Student: The target is ribosomal-protein-alanine acetyltransferase from Francisellaceae, possibly just one domain of it. Its site consists mostly of strands, bordered by loops and a helix.

Target sequence: MQISLLDNSFFTRVVELIRLSDNDFSWSDKQILESLNKDLTIGLFENKKLLAVAIFSKIFDTAELLYICVDISKHNNGFGFKLLKDSIYYLAQQQIKEIFLEVDINNHSAIKLYQKLNFKKISLRKNYYQKADGSQSDAIIYQLSILNANSFYLNYKSSIGI

Starting 86-residue minibinder: PPEEPEGESDDERWFRHFLRLLDFINFAPRPSREAALEANRRRIGQIMAERGFSDEDRDATLAYLRSKGTDVEPVKEVLEELMAAQ

In silico complex, binder last:
Amino acid sequence: MQISLLDNSFFTRVVELIRLSDNDFSWSDKQILESLNKDLTIGLFENKKLLAVAIFSKIFDTAELLYICVDISKHNNGFGFKLLKDSIYYLAQQQIKEIFLEVDINNHSAIKLYQKLNFKKISLRKNYYQKADGSQSDAIIYQLSILNANSFYLNYKSSIGI
Amino acid sequence: PPEEPEGESDDERWFRHFLRLLDFINFAPRPSREAALEANRRRIGQIMAERGFSDEDRDATLAYLRSKGTDVEPVKEVLEELMAAQ
Repeated sequence: MQISLLDNSFFTRVVELIRLSDNDFSWSDKQILESLNKDLTIGLFENKKLLAVAIFSKIFDTAELLYICVDISKHNNGFGFKLLKDSIYYLAQQQIKEIFLEVDINNHSAIKLYQKLNFKKISLRKNYYQKADGSQSDAIIYQLSILNANSFYLNYKSSIGI
Repeated sequence: PPEEPEGESDDERWFRHFLRLLDFINFAPRPSREAALEANRRRIGQIMAERGFSDEDRDATLAYLRSKGTDVEPVKEVLEELMAAQ
């Protein structure tokens, strides 16, 4: 399994993955295309099959994880972890020093993933999300600091026995 | 996920992401927004200097923060100090 940067030629495959795996994602197809053109989109592949996608925005030395989606038939296989771990390594090579994200406090699987990748909670925002049923939920703001690209790379290789 | 505008120029997109970064640093627990900005002063100054932050950028930033309920006067002071150092 390998990561690859996705350009807009992957539009149909990215839309297919998202619509099959996440019925609640609010971006239109047009918005997804704009994101592929302008954001940093990373895909996880096995034998040319797209298994997962992560979308980042970047400003200077800072990135935000905007969205992550794993093929619903492939959940609980560590593909979200593999995608994000390799994406973080790539971003470190691009001189990114910090990654931010926000997540619904009720999204337990994503929270477990971010904790496993050593993201740190920096804030809790009360009543941040508005739900369709009129209820509200809190958001967690996570941050990961990348202090040194070479140090991160060496720790990464050690964690996978290279 | 955050809103994804349609038909955005590269300049508009840069500015939107800059505003998102300001929101992230202002969400961190701090005694005040001024303290949050001071803790991130060098980073913000570098980002602003790389762009060549204009009076129009400052005014748009303050309008955005005001629309989010922010007390912008401490932020305005920091931005003006950082702009003077460009």

How do they meet?

Tutor: Binder helix 1 lies across target I59, F100 and I141, next to acidic E64 and E102. Helix 2 meets target F60, and the binder's N-terminal loop reaches target W27 and Q31. All structures and binding outcomes here are computed, not measured.

Student: With that design as the baseline, what does E6->W + F27->L do?

Tutor: It is predicted to strengthen binding and becomes the baseline. Position 6 touches target Q31 either way. Binder F27 makes a backbone hydrogen bond to target S123, whereas leucine nestles against S123, R125 and I141. It may fit there better, but this candidate doesn't separate the replacements.

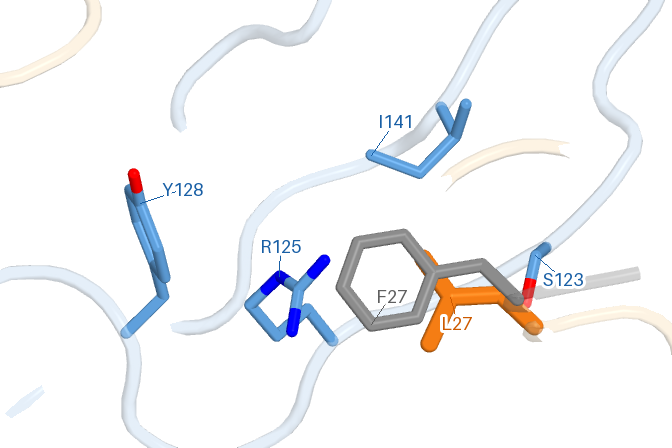
F27->L beside target S123, R125, Y128 and I141, with the old side chain gray, the new one orange and target residues blue. Each close-up shows one of several predicted models, with close polar atoms joined by dashes; the text goes by what most predictions agree on, which may be fewer bonds.

Student: What about F24->P + R43->E?

Tutor: That ranks far worse, with no reliable bound structure. In the baseline, binder F24 covers target E64, F100 and I141, and binder R43 pairs with target D61. Proline probably disrupts helix 1, and glutamate may repel D61.

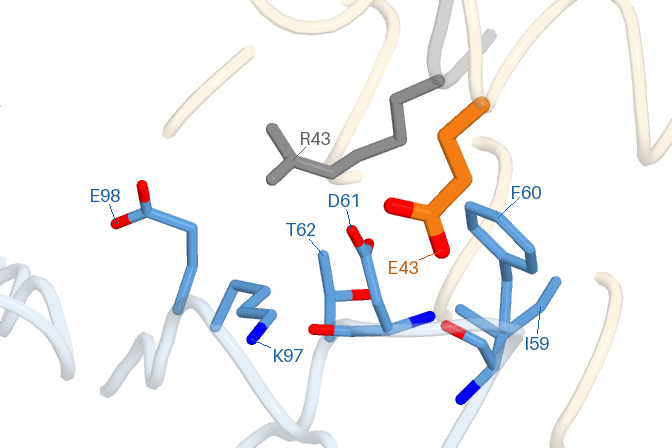
R43->E overlaid on the baseline pose, near target I59, F60, D61, T62, K97 and E98.

Student: And R13->K + R43->F?

Tutor: Predicted binding is greatly improved, and both carry forward. Lysine keeps arginine's contact with target K38 and salt bridge to D39. Phenylalanine gives up the bridge to target D61 but adds I59 to its contacts with F60 and T62, plausibly suiting this hydrophobic patch. Binder I25 and A28 also reach target F100, and binder R30 pairs with target E98. Neither replacement is tested alone.

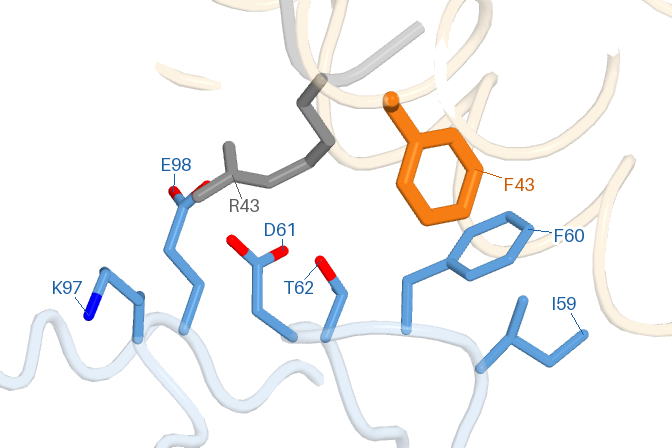
R43->F among target I59, F60, D61, T62, K97 and E98.

Student: How does W14->L + I25->L fare?

Tutor: It is expected to be a much weaker binder, and its placement is uncertain. In the baseline, W14 rests on target I59, and binder I25 on target T62 and F100. Leucine is hydrophobic too, so size or shape may matter at either position.

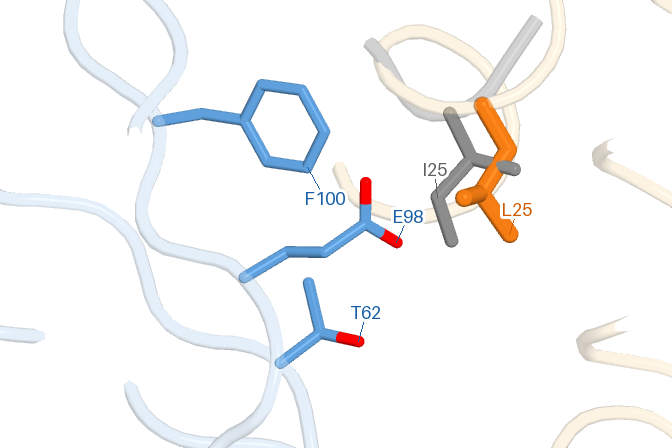
I25->L overlaid on the baseline pose, near target T62, E98 and F100.

Student: What happens with H17->L + R20->H?

Tutor: Predicted binding is sharply reduced, leaving no trustworthy complex. Binder H17 normally touches target S57 and L66, while binder R20 bridges target E64 and E102. Histidine, shorter and mostly neutral, probably cannot serve that acidic pair, though losing the ring at 17 may contribute.

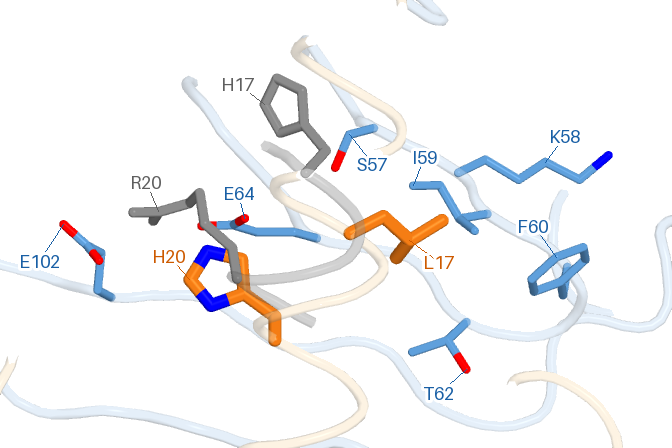
H17->L + R20->H overlaid on the baseline pose, near target S57, K58, I59, F60, T62, E64 and E102.

Student: And F43->Y + K68->I?

Tutor: This candidate ranks much worse and has no dependable pose. Tyrosine adds a hydroxyl that may be hard to accommodate by target I59, F60 and T62. Binder K68 lies against target R125, which isoleucine might not reach.

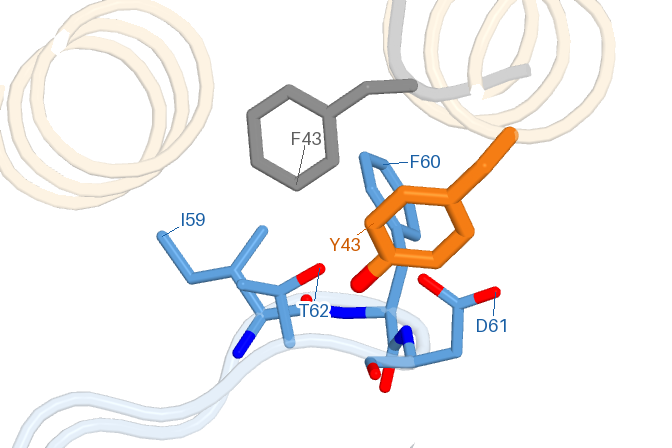
F43->Y overlaid on the baseline pose, near target I59, F60, D61 and T62.

Student: What does F18->W do?

Tutor: It is predicted to weaken binding greatly. Binder F18 only grazes target I59, and tryptophan finds no lasting contact. The binder's N-terminal loop also loses its touch on target Y67 and backbone hydrogen bonds to W27 and Q31. Perhaps the larger ring shifts how the binder sits.

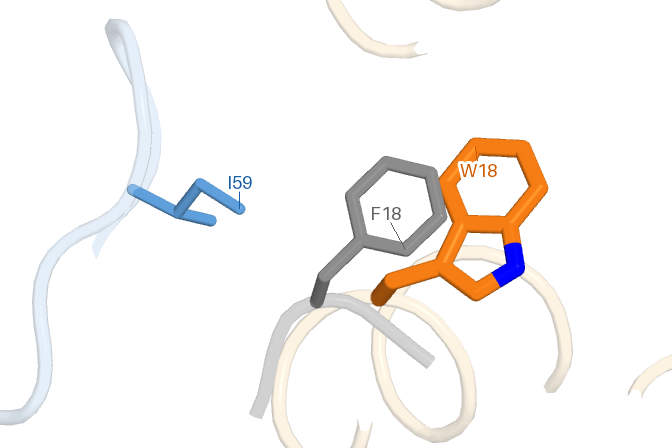
F18->W beside target I59.

Student: How about E4->L + W14->K?

Tutor: A far weaker binder is expected, with no clear placement. Binder E4 sits near like-charged target D39, but also contacts W27 and Q31. Any relief from removing that charge seems outweighed, possibly because lysine is a poor substitute for tryptophan against target I59.

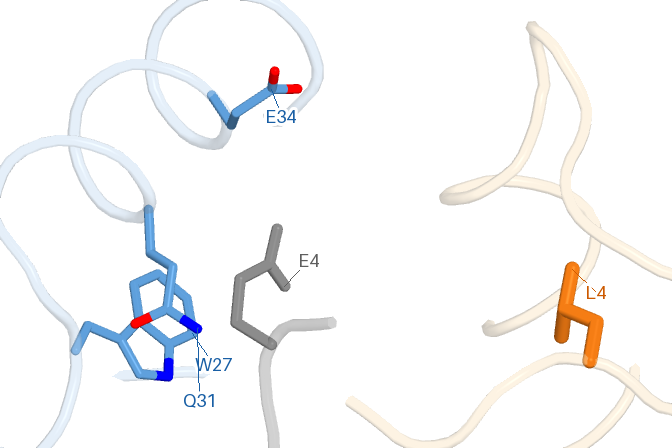
E4->L overlaid on the baseline pose, near target W27, Q31 and E34.

Student: And L21->I + L27->Y?

Tutor: Predicted binding is reduced. Isoleucine keeps target I59, T62 and A63 but loses E64. Tyrosine gains a hydrogen bond to target R125 while losing I122 and I141, and binder F43 slips off target T62. The new bond apparently doesn't repay the lost packing.

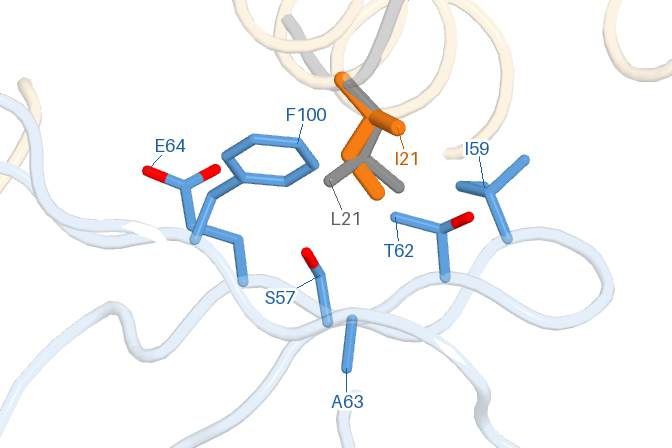
L21->I among target S57, I59, T62, A63, E64 and F100.

Student: What of S9->N + L27->I?

Tutor: It ranks far worse, without a credible bound arrangement. Binder S9 has no regular target partner, while binder L27 fits against target I122, S123, R125 and I141. Isoleucine branches closer to the backbone and may fit that surface or the helix less well, but a loop effect at 9 remains possible.

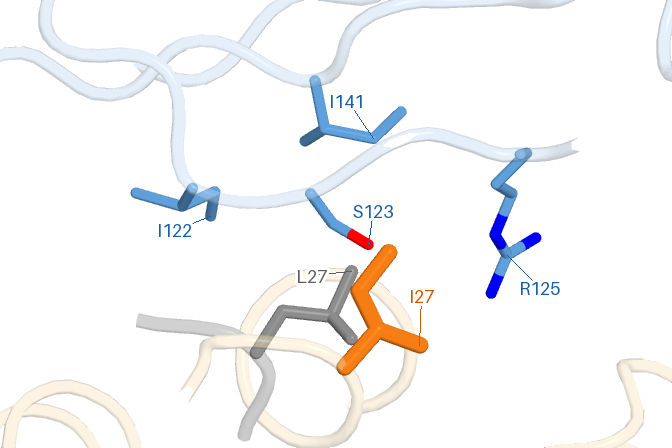
L27->I beside target I122, S123, R125 and I141.

Student: How does F24->L + R30->Y compare?

Tutor: The pair is predicted to weaken binding substantially. Leucine retains target E64 and F100 but no longer reaches I141. Tyrosine forfeits the salt bridge to target E98 and finds no stable substitute. Some N-terminal contacts go too, and either replacement could be responsible.

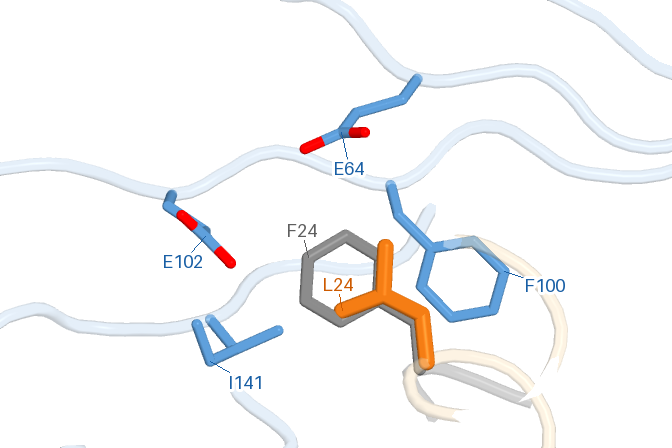
F24->L beside target E64, F100, E102 and I141.

Student: And E50->A?

Tutor: Predicted binding is essentially unchanged, so the baseline keeps E50. The glutamate has no persistent target contact, and although alanine touches target F60, so small a side chain seems to add little.

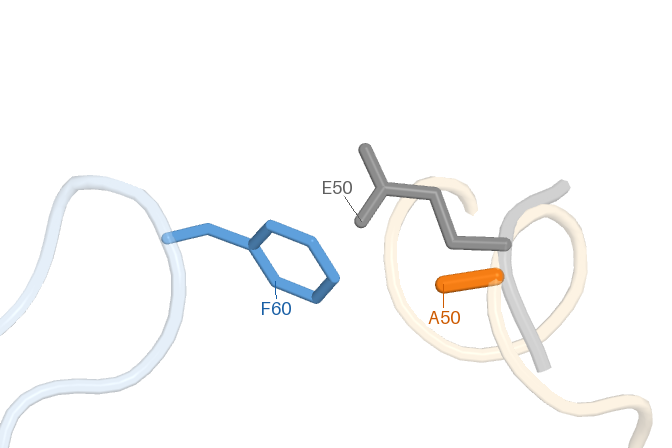
E50->A beside target F60.

Student: What about W6->E?

Tutor: This is expected to be a stronger binder and becomes the baseline. Tryptophan at this stage leans on target K30, while glutamate returns to Q31. A polar side chain may suit this polar edge better. That also suggests F27->L drives the gain in the earlier pair, although the background differs.

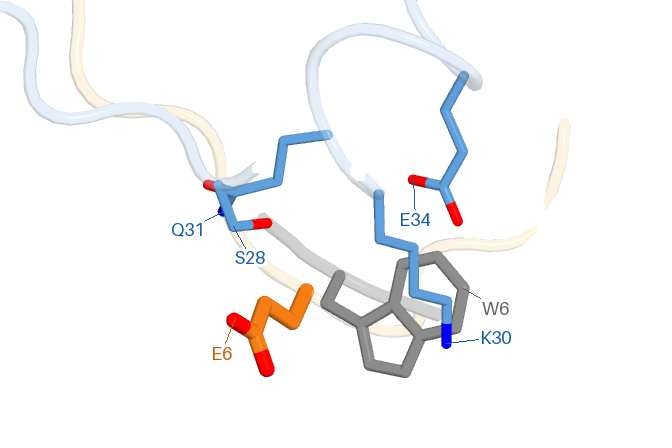
W6->E near target S28, K30, Q31 and E34.

Student: And L21->H + R42->L?

Tutor: It ranks about level, and neither replacement is kept. Histidine preserves leucine's contacts, adds target K58, and hydrogen-bonds to S57 and T62. Leucine at 42 loses the bridge to target D61 and only brushes F60, but removes a positive charge near target K97. Gains and losses may cancel.

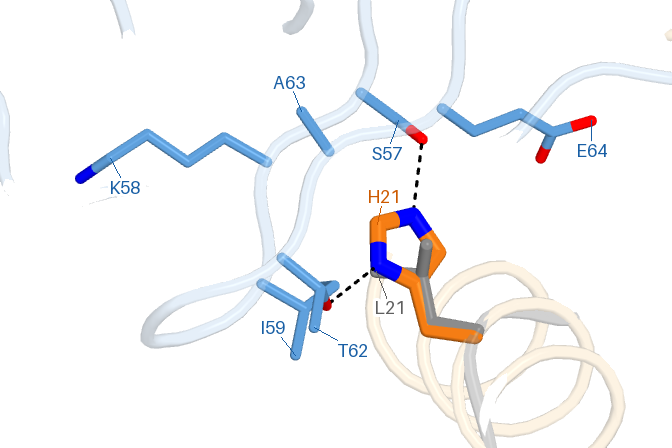
L21->H among target S57, K58, I59, T62, A63 and E64.

Student: What does D10->E do?

Tutor: Predicted binding stays about the same, and the baseline keeps D10. Aspartate forms a salt bridge with target K38, which glutamate hardly touches, so that bridge probably contributes little.

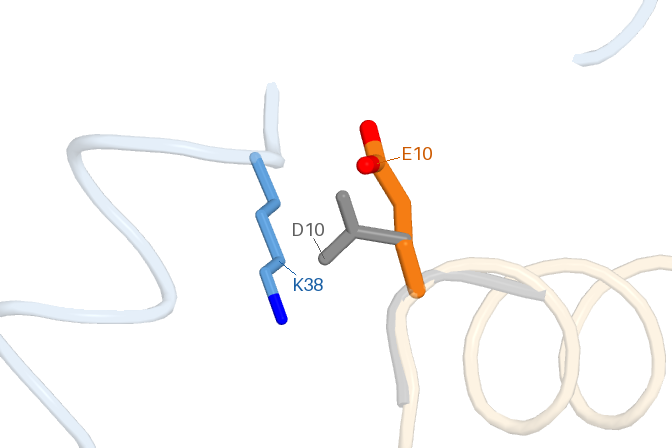
D10->E beside target K38.

Student: Which design ranks best overall?

Tutor: The one carrying R13->K + F27->L + R43->F, which ranks far better than the start and has a confidently predicted interface.

Its sequence: PPEEPEGESDDEKWFRHFLRLLDFINLAPRPSREAALEANRRFIGQIMAERGFSDEDRDATLAYLRSKGTDVEPVKEVLEELMAAQ

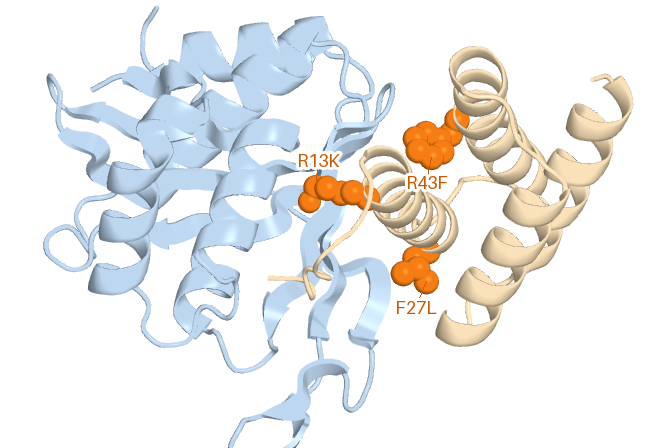
The whole final complex, with the target pale blue, the binder pale orange and side chains differing from the start as orange spheres.

Student: So what does this target want from a binder?

Tutor: The predictions favor a closely fitted hydrophobic face, though paired replacements leave individual roles uncertain. Binder W14, L21 and F43 gather around target I59, binder F24 and I25 cover target F100, and binder L27 reaches target I141. That means aromatic rings at 14, 24 and 43 and aliphatic chains at 21, 25 and 27, with histidine possibly tolerated at 21.

Around this face, they favor positive binder residues opposite target acids: K13 for D39, R20 for E64 and E102, and R30 for E98. At binder position 6, glutamate is preferred to tryptophan.

They argue against tryptophan at 18 and, less directly, proline in helix 1, an acid at 43, and smaller side chains at 14 or 24. Even swaps between leucine and isoleucine deserve caution, since every candidate containing one ranks worse.